# Reading a nanobody interface with a Xanthomonas WGR protein

Target, a WGR domain-containing protein from Xanthomonas (possibly one domain of it): MALHVEESGFRIEVSSAQSSDGWRSMVVAYEVGGPRAFGPLQSVPFPSREEAESGALELIREKILSRGASG

Starting nanobody, numbered sequentially rather than by an antibody scheme: QVKLEESGGGLVQAGRSLRLSCAASEHIDGALMMGWFRQAPGKERESVAVIISSGTILSYADSVKGRFTISRDNAKKTLYLQMNSLKPEDTAVYYCAALIALSFDDASWGQGTQVTVSS

Predicted structure:
């Protein structure tokens, strides 16, 4: 399953998978109309899918904001 | 690759406290995501706590909420796990892991430190 979010001029894609030690997520952010991208990033394991997906999203949002990227 | 080294484990009585440290050889101040994990004998490794570069704590395992606290000190290049009110079921090898860069790589893992909680 993949989650798609558009914000701050980026299209953000988040997916997750379960392994024996928990849930990992993968996140990619593409600048809409531009060449810049962040990721792909694979997370550390989380106790649940919900936490893995929200954690990846929180992380990529921080990277977008910390660079001052608006799109 | 970053090298991670856990320390602070040992034998402790139930109800007592321990503080685990995870030191990095380099680049921990840029670590995007870090966490503590544990593996008890005969069980799969489980996620204990996860924190990101801003200091935002993303998760705790239900079994440790209210007793364990994750924190990081970027100046000292160290991740901590404060473990209070320890129980025998907390007995495990504790590992730290870190995701350092924006490139697609697996997280780096430490070798683990043994925590044994006696009743």
């Amino acid at each position: 399953m993949a989650l798609h979010v558009e914000e701050s001029g980026f299209r953000i894609e988040v997916s997750s998978a379960q392994s024996s030690d928990g849930w990992r997520s993968m996140v990619v952010a593409y600048e809409v109309g531009g060449p810049r991208a962040f990721g792909p990033l694979q997370s550390v394991p989380f106790p649940s899918r919900e936490e893995a997906e929200s954690g990846a999203l929180e992380l990529i949002r921080e990277k977008i904001l910390s660079r001052g990227a608006s799109g | 690759q970053v090298k991670l080294e856990e320390s602070g484990g040992g034998l402790v009585q139930a109800g007592r406290s321990l503080r685990l440290s995870c030191a990095a050889s380099e680049h921990i101040d840029g670590a995007l995501m870090m966490g503590w994990f544990r593996q008890a004998p005969g069980k799969e490794r489980e996620s204990v706590a996860v924190i990101i570069s801003s200091g935002t704590i993303l998760s705790y395992a239900d079994s440790v909420k209210g007793r364990f606290t994750i924190s990081r000190d970027n100046a000292k290049k160290t991740l901590y796990l404060q473990m209070n009110s320890l129980k025998p079921e907390d007995t495990a090898v504790y590992y730290c892991a870190a995701l350092i860069a924006l490139s697609f790589d697996d997280a780096s893992w430490g070798q683990g430190t043994q925590v044994t909680v006696s009743s």

The target site combines a loop from Leu41 to Pro47, a glutamate-rich helical surface from Glu50 to Lys63, and a patch around Asp21 and Arg24. All structures and binding changes here come from computer prediction, not measurement. Every mutation is in the binder and is made on the running best.

## Variant 1

Problem: Binder Val50 rests on target Val44 and Phe46, Leu58 on Phe46, Gly55 and Glu58, and Ser103 grazes Pro40 and Leu41. What does V50P/L58V/S103V do?

Solution: Predicted binding is reduced. Pro50 trades target Val44 for Pro47, and neither new valine holds a contact. Lost hydrophobic packing is a plausible cause.

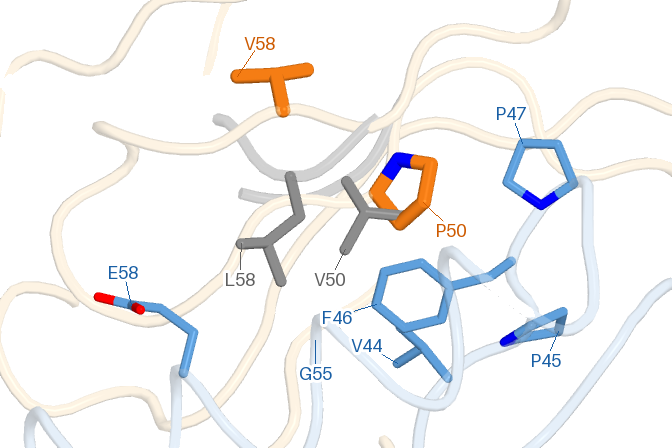
V50P/L58V near target Val44, Phe46 and Glu58, with old side chains gray, new ones orange and target residues blue. In every panel, a dashed line is a polar contact in that particular model; the description keeps to bonds found in a majority of the models.

## Variant 2

Problem: Binder Ile57, in CDR2, has no lasting target contact. Does I57Y matter?

Solution: Predicted affinity rises, and this becomes the running best. Tyr57 lies against target Ser54, Gly55 and Glu58 and hydrogen-bonds to the Glu51 backbone. Glycine leaves room on a helix surface, which probably suits a flat ring with a polar tip.

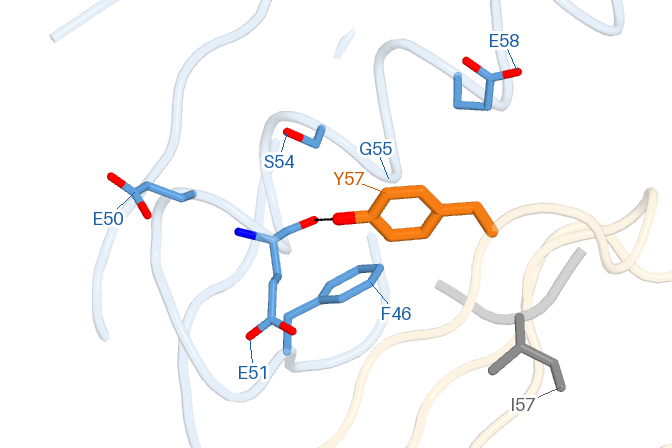
I57Y beside target Glu51, Ser54, Gly55 and Glu58.

## Variant 3

Problem: Binder Ser53 hydrogen-bonds to target Glu62, Ser59 touches Phe46 and bonds to Glu51, and Phe104 touches Pro40. How does S53Y/S59R/F104M fare?

Solution: It is a far poorer predicted binder. Tyr53 reaches target Leu59, Glu62 and Lys63, Arg59 stays against Phe46 and Glu51, and Met104 only brushes Gln42. Both serine hydrogen bonds disappear, which may outweigh the added packing.

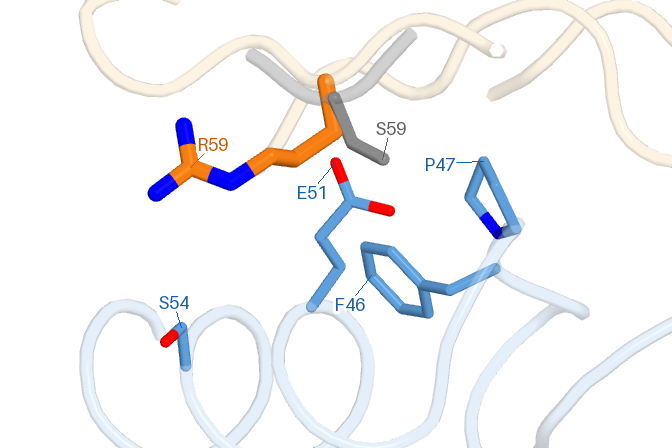
S59R beside target Phe46 and Glu51.

## Variant 4

Problem: Binder Ile52 sits against target Glu58 and Leu59, Leu102 against Phe38 and Leu41, and Phe104 against Pro40. What follows from I52N/L102S/F104Y?

Solution: Predicted affinity falls sharply. Asn52 hydrogen-bonds to target Glu62 but leaves Leu59, while Tyr104 takes over the contacts Ser102 gives up. The new bond may be poor payment for hydrophobic cover on the helix.

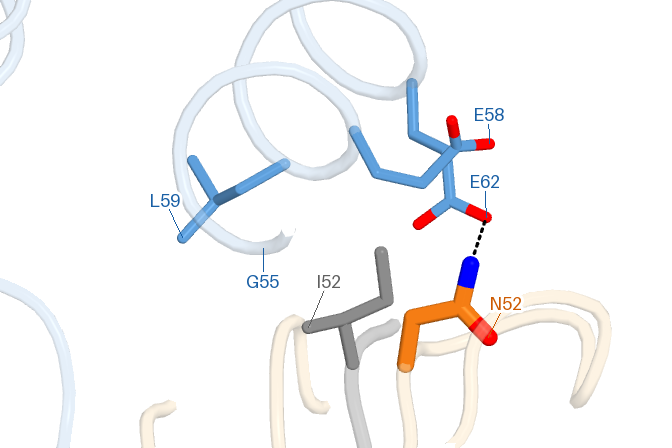
I52N near target Glu58, Leu59 and Glu62.

## Variant 5

Problem: Binder Leu99, in CDR3, leans on target Leu41. What about L99T?

Solution: The mutation is predicted to be very harmful, and the binder can no longer be placed reliably. In these surroundings, the shorter threonine may leave a gap against the target loop.

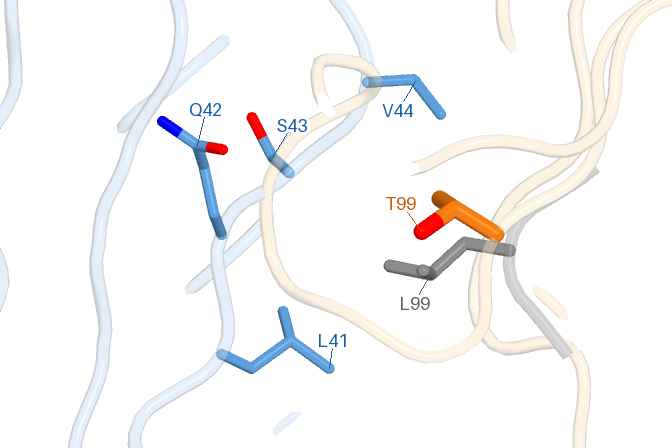
L99T laid onto the earlier design's pose, near target Leu41 to Val44.

## Variant 6

Problem: Binder Thr56 skims target Glu62. What does a positive charge, T56R, bring?

Solution: Predicted binding is essentially unchanged, so Thr56 stays. Arg56 forms a salt bridge with target Glu58 while Ile52 shifts from Glu58 to Gly55. Surface charge pairs often gain little because water competes for both partners.

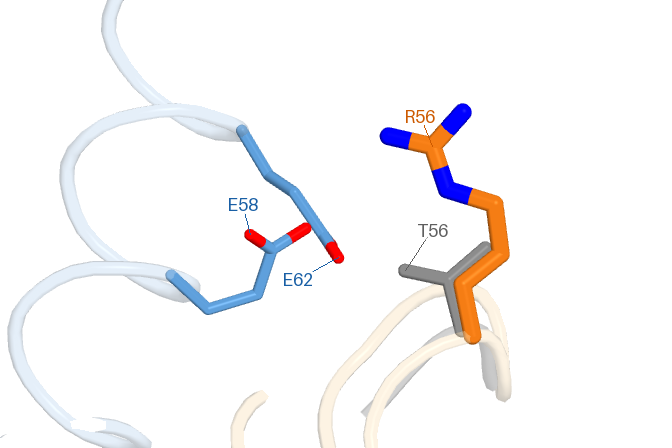
T56R with target Glu58 and Glu62.

## Variant 7

Problem: Binder Ser59 touches target Phe46 and hydrogen-bonds to Glu51. Can S59N do the same job?

Solution: The variant scores far below the running best, although Asn59 keeps those contacts. Binder Ser47 stops packing against target Pro45, and Ala61 loses Pro47. The larger side chain may nudge its neighbours away, but the contacts hardly explain so large a drop.

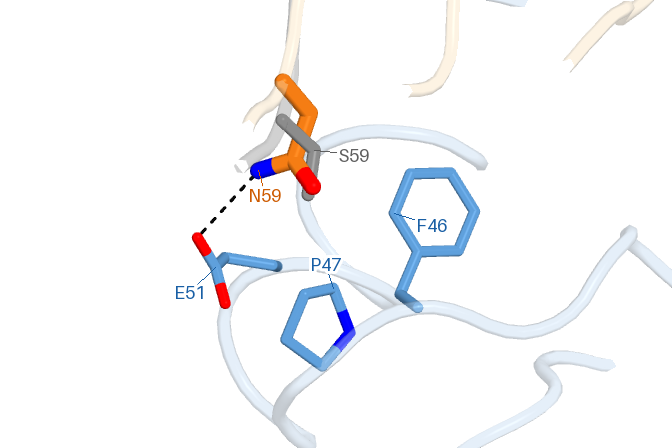
S59N beside target Phe46, Pro47 and Glu51.

## Variant 8

Problem: Binder Met33 covers target Ser43, Val44 and Phe46, Leu99 meets Leu41, and Ala107 just reaches Val44. What happens with M33F/L99T/A107I?

Solution: Predicted binding is improved, giving a new running best. Phe33 extends to target Gln42, Ala56 and Leu59, spanning loop and helix. Thr99 touches Val44 and hydrogen-bonds to the Gln42 backbone, and Ile107 lies on Arg24, Val44 and Pro45. L99T was predicted to be harmful alone, so its larger neighbours may fill the space it opens.

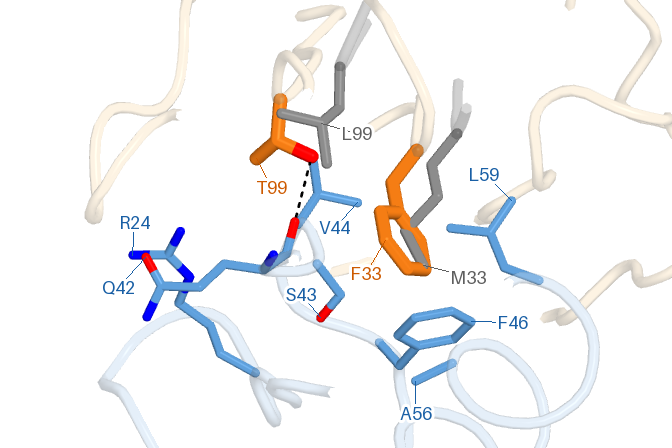
M33F/L99T among target Gln42, Val44, Phe46, Ala56 and Leu59.

## Variant 9

Problem: Binder Ser53 now only grazes target Leu59, and Leu102 and Asp106 hold no contact. Does S53R/L102T/D106I register?

Solution: The set is predicted to be harmless, but is not kept. Arg53 still just grazes target Leu59, and the others stay clear, probably too peripheral to matter.

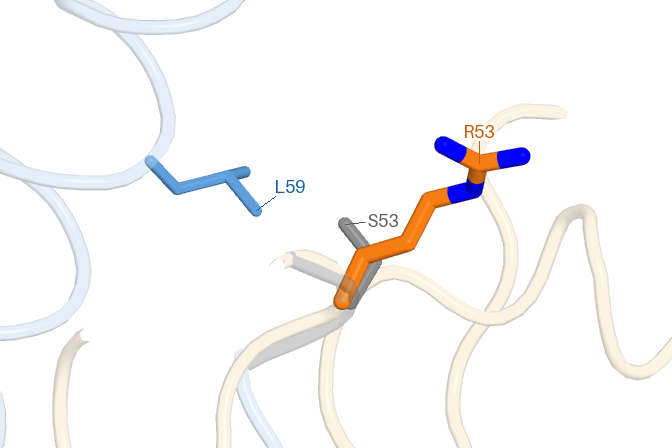
S53R near target Leu59.

## Variant 10

Problem: Binder Tyr57 lies across target Phe46 and the helix from Glu51 to Glu58, Leu102 is free, and Asp105 makes a backbone hydrogen bond with Arg24. How does Y57R/L102I/D105N compare?

Solution: It is a poorer predicted binder. Arg57 only skims the target helix, Ile102 stays free, and Asn105 keeps the bond and adds Gln42. Losing the ring is the likeliest cause, despite the acidic surroundings that might attract arginine.

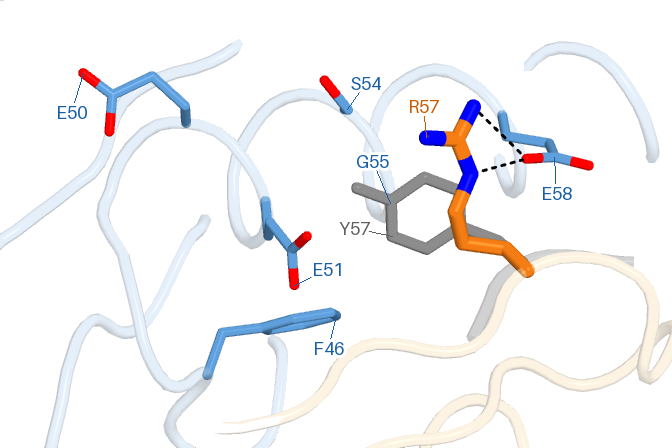
Y57R near target Phe46, Glu51, Gly55 and Glu58.

## Variant 11

Problem: Binder Ser59 bonds to target Glu51, Thr99 bonds to the Gln42 backbone, and Ile107 covers Arg24, Val44 and Pro45. What comes of S59R/T99L/I107Y?

Solution: Predicted affinity falls steeply, with no dependable bound structure. Each mutation enlarges an interface side chain, so crowding is plausible, though no single culprit is identified.

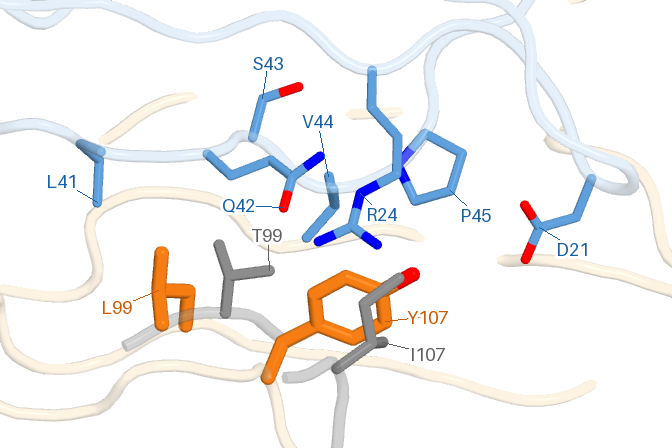
I107Y/T99L near target Arg24, Gln42, Val44 and Pro45.

## Variant 12

Problem: Binder Ile52 meets target Gly55, Glu58 and Leu59, Phe104 has no stable partner, and Ile107 meets Arg24, Val44 and Pro45. What does I52S/F104G/I107P do?

Solution: Predicted binding is greatly reduced. Ser52 merely brushes target Glu62, Pro107 loses Pro45, and Gly104 stays unengaged. Thinner packing probably contributes, and glycine and proline may also reshape CDR3.

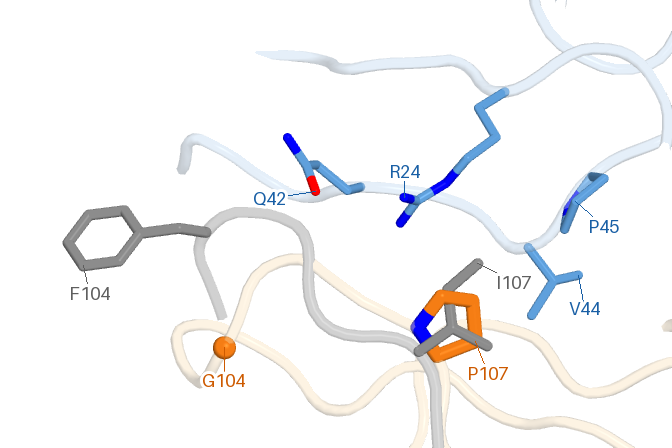
I107P/F104G near target Arg24, Val44 and Pro45.

## Variant 13

Problem: Binder Gly35 lies just within reach of target Val44, Ser53 grazes Leu59, and Ser103 is free. How does G35W/S53M/S103F fare?

Solution: It scores far below the running best, and the docking becomes uncertain. Trp35 is a natural suspect, since the target loop may need the space glycine leaves.

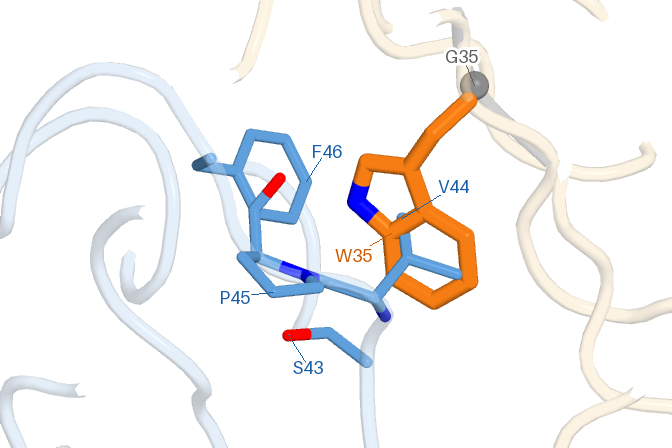
G35W laid onto the earlier design's pose, near target Ser43 to Phe46.

## Variant 14

Problem: Binder Ile52 rests on the target helix, Thr56 hydrogen-bonds to Glu62, and Thr99 to the Gln42 backbone. What is expected of I52T/T56Y/T99M?

Solution: The combination is predicted to be very harmful. Thr52 hardly reaches target Gly55, Tyr56 finds no partner, and Met99 touches the loop only lightly. Lost hydrogen bonds and lost helix packing could both contribute.

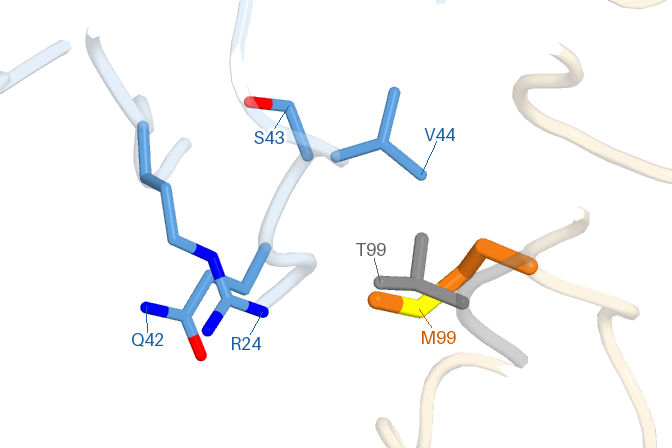
T99M near target Arg24, Gln42, Ser43 and Val44.

## Variant 15

Problem: Binder Ser103 makes no persistent target contact. Does stiffening CDR3 with S103P change anything?

Solution: Predicted binding stays about level, and the running best stands. Pro103 also stays off the target, and CDR3 apparently accommodates it.

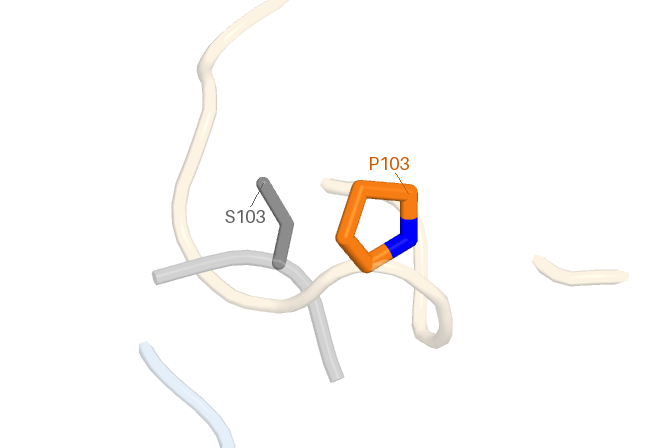
S103P, with no target residue close enough to draw.

## Variant 16

Problem: Binder Phe33 touches target Gln42, Ser43, Val44, Phe46, Ala56 and Leu59. Is F33L an equivalent hydrophobe?

Solution: Predicted affinity falls a long way. Leu33 keeps target Ser43, Phe46 and Leu59 but loses Gln42, Val44 and Ala56. This lone mutation suggests that the ring's breadth is needed to fill the space between loop and helix.

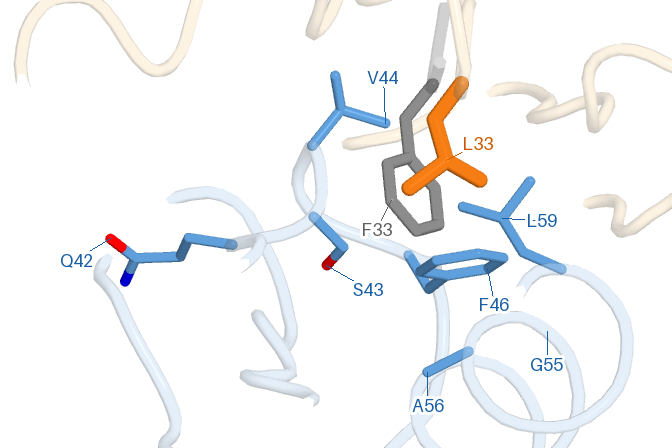
F33L among target Gln42, Val44, Phe46, Ala56 and Leu59.

## Variant 17

Problem: Binder Leu32 contacts target Leu41 and Leu59, Phe33 spans loop and helix, and Ser59 bonds to Glu51. What results from L32V/F33L/S59G?

Solution: This is a much poorer predicted binder, with no trustworthy placement. F33L was already costly alone, and trimming the other side chains may remove further support.

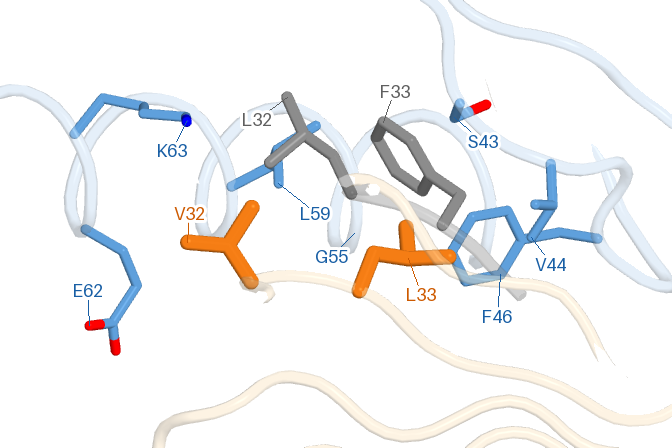
F33L/L32V near target Val44, Phe46 and Leu59.

## What this target wants

The best design overall is variant 8, carrying M33F/I57Y/L99T/A107I: QVKLEESGGGLVQAGRSLRLSCAASEHIDGALFMGWFRQAPGKERESVAVIISSGTYLSYADSVKGRFTISRDNAKKTLYLQMNSLKPEDTAVYYCAATIALSFDDISWGQGTQVTVSS

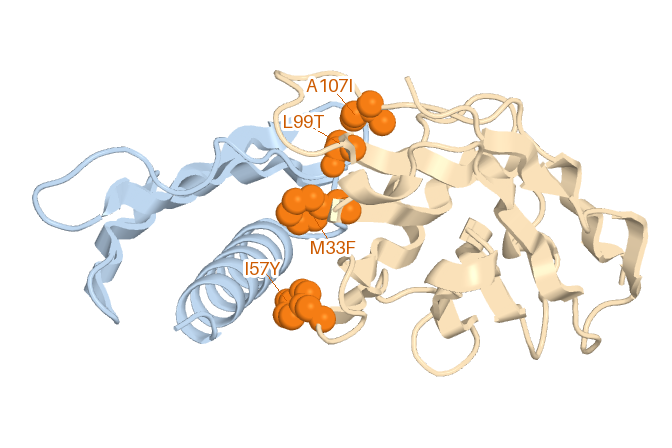
The final complex, target pale blue and binder pale orange, with side chains that differ from the start as orange spheres.

The predictions favor aromatic rings at binder positions 33 and 57: phenylalanine between the target's loop and helix, and tyrosine over Gly55. Single mutations support both, and also the small Ser59 beside target Phe46 and Glu51.

Less directly, they favor hydrophobic Ile52 against the target helix and Ile107 against Val44 and Pro45, with a compact Thr99 bonding to the loop backbone when Phe33 and Ile107 accompany it. Binder Phe37, Ser47 and Val50 also cover the loop, and Arg45 pairs with target Asp21.

They argue against shrinking binder residues 33 or 52, enlarging 59 and probably 35, or counting on arginine to exploit the target's glutamates. Binder positions 53, 102, 103 and 106 tolerate some change, with no predicted gain.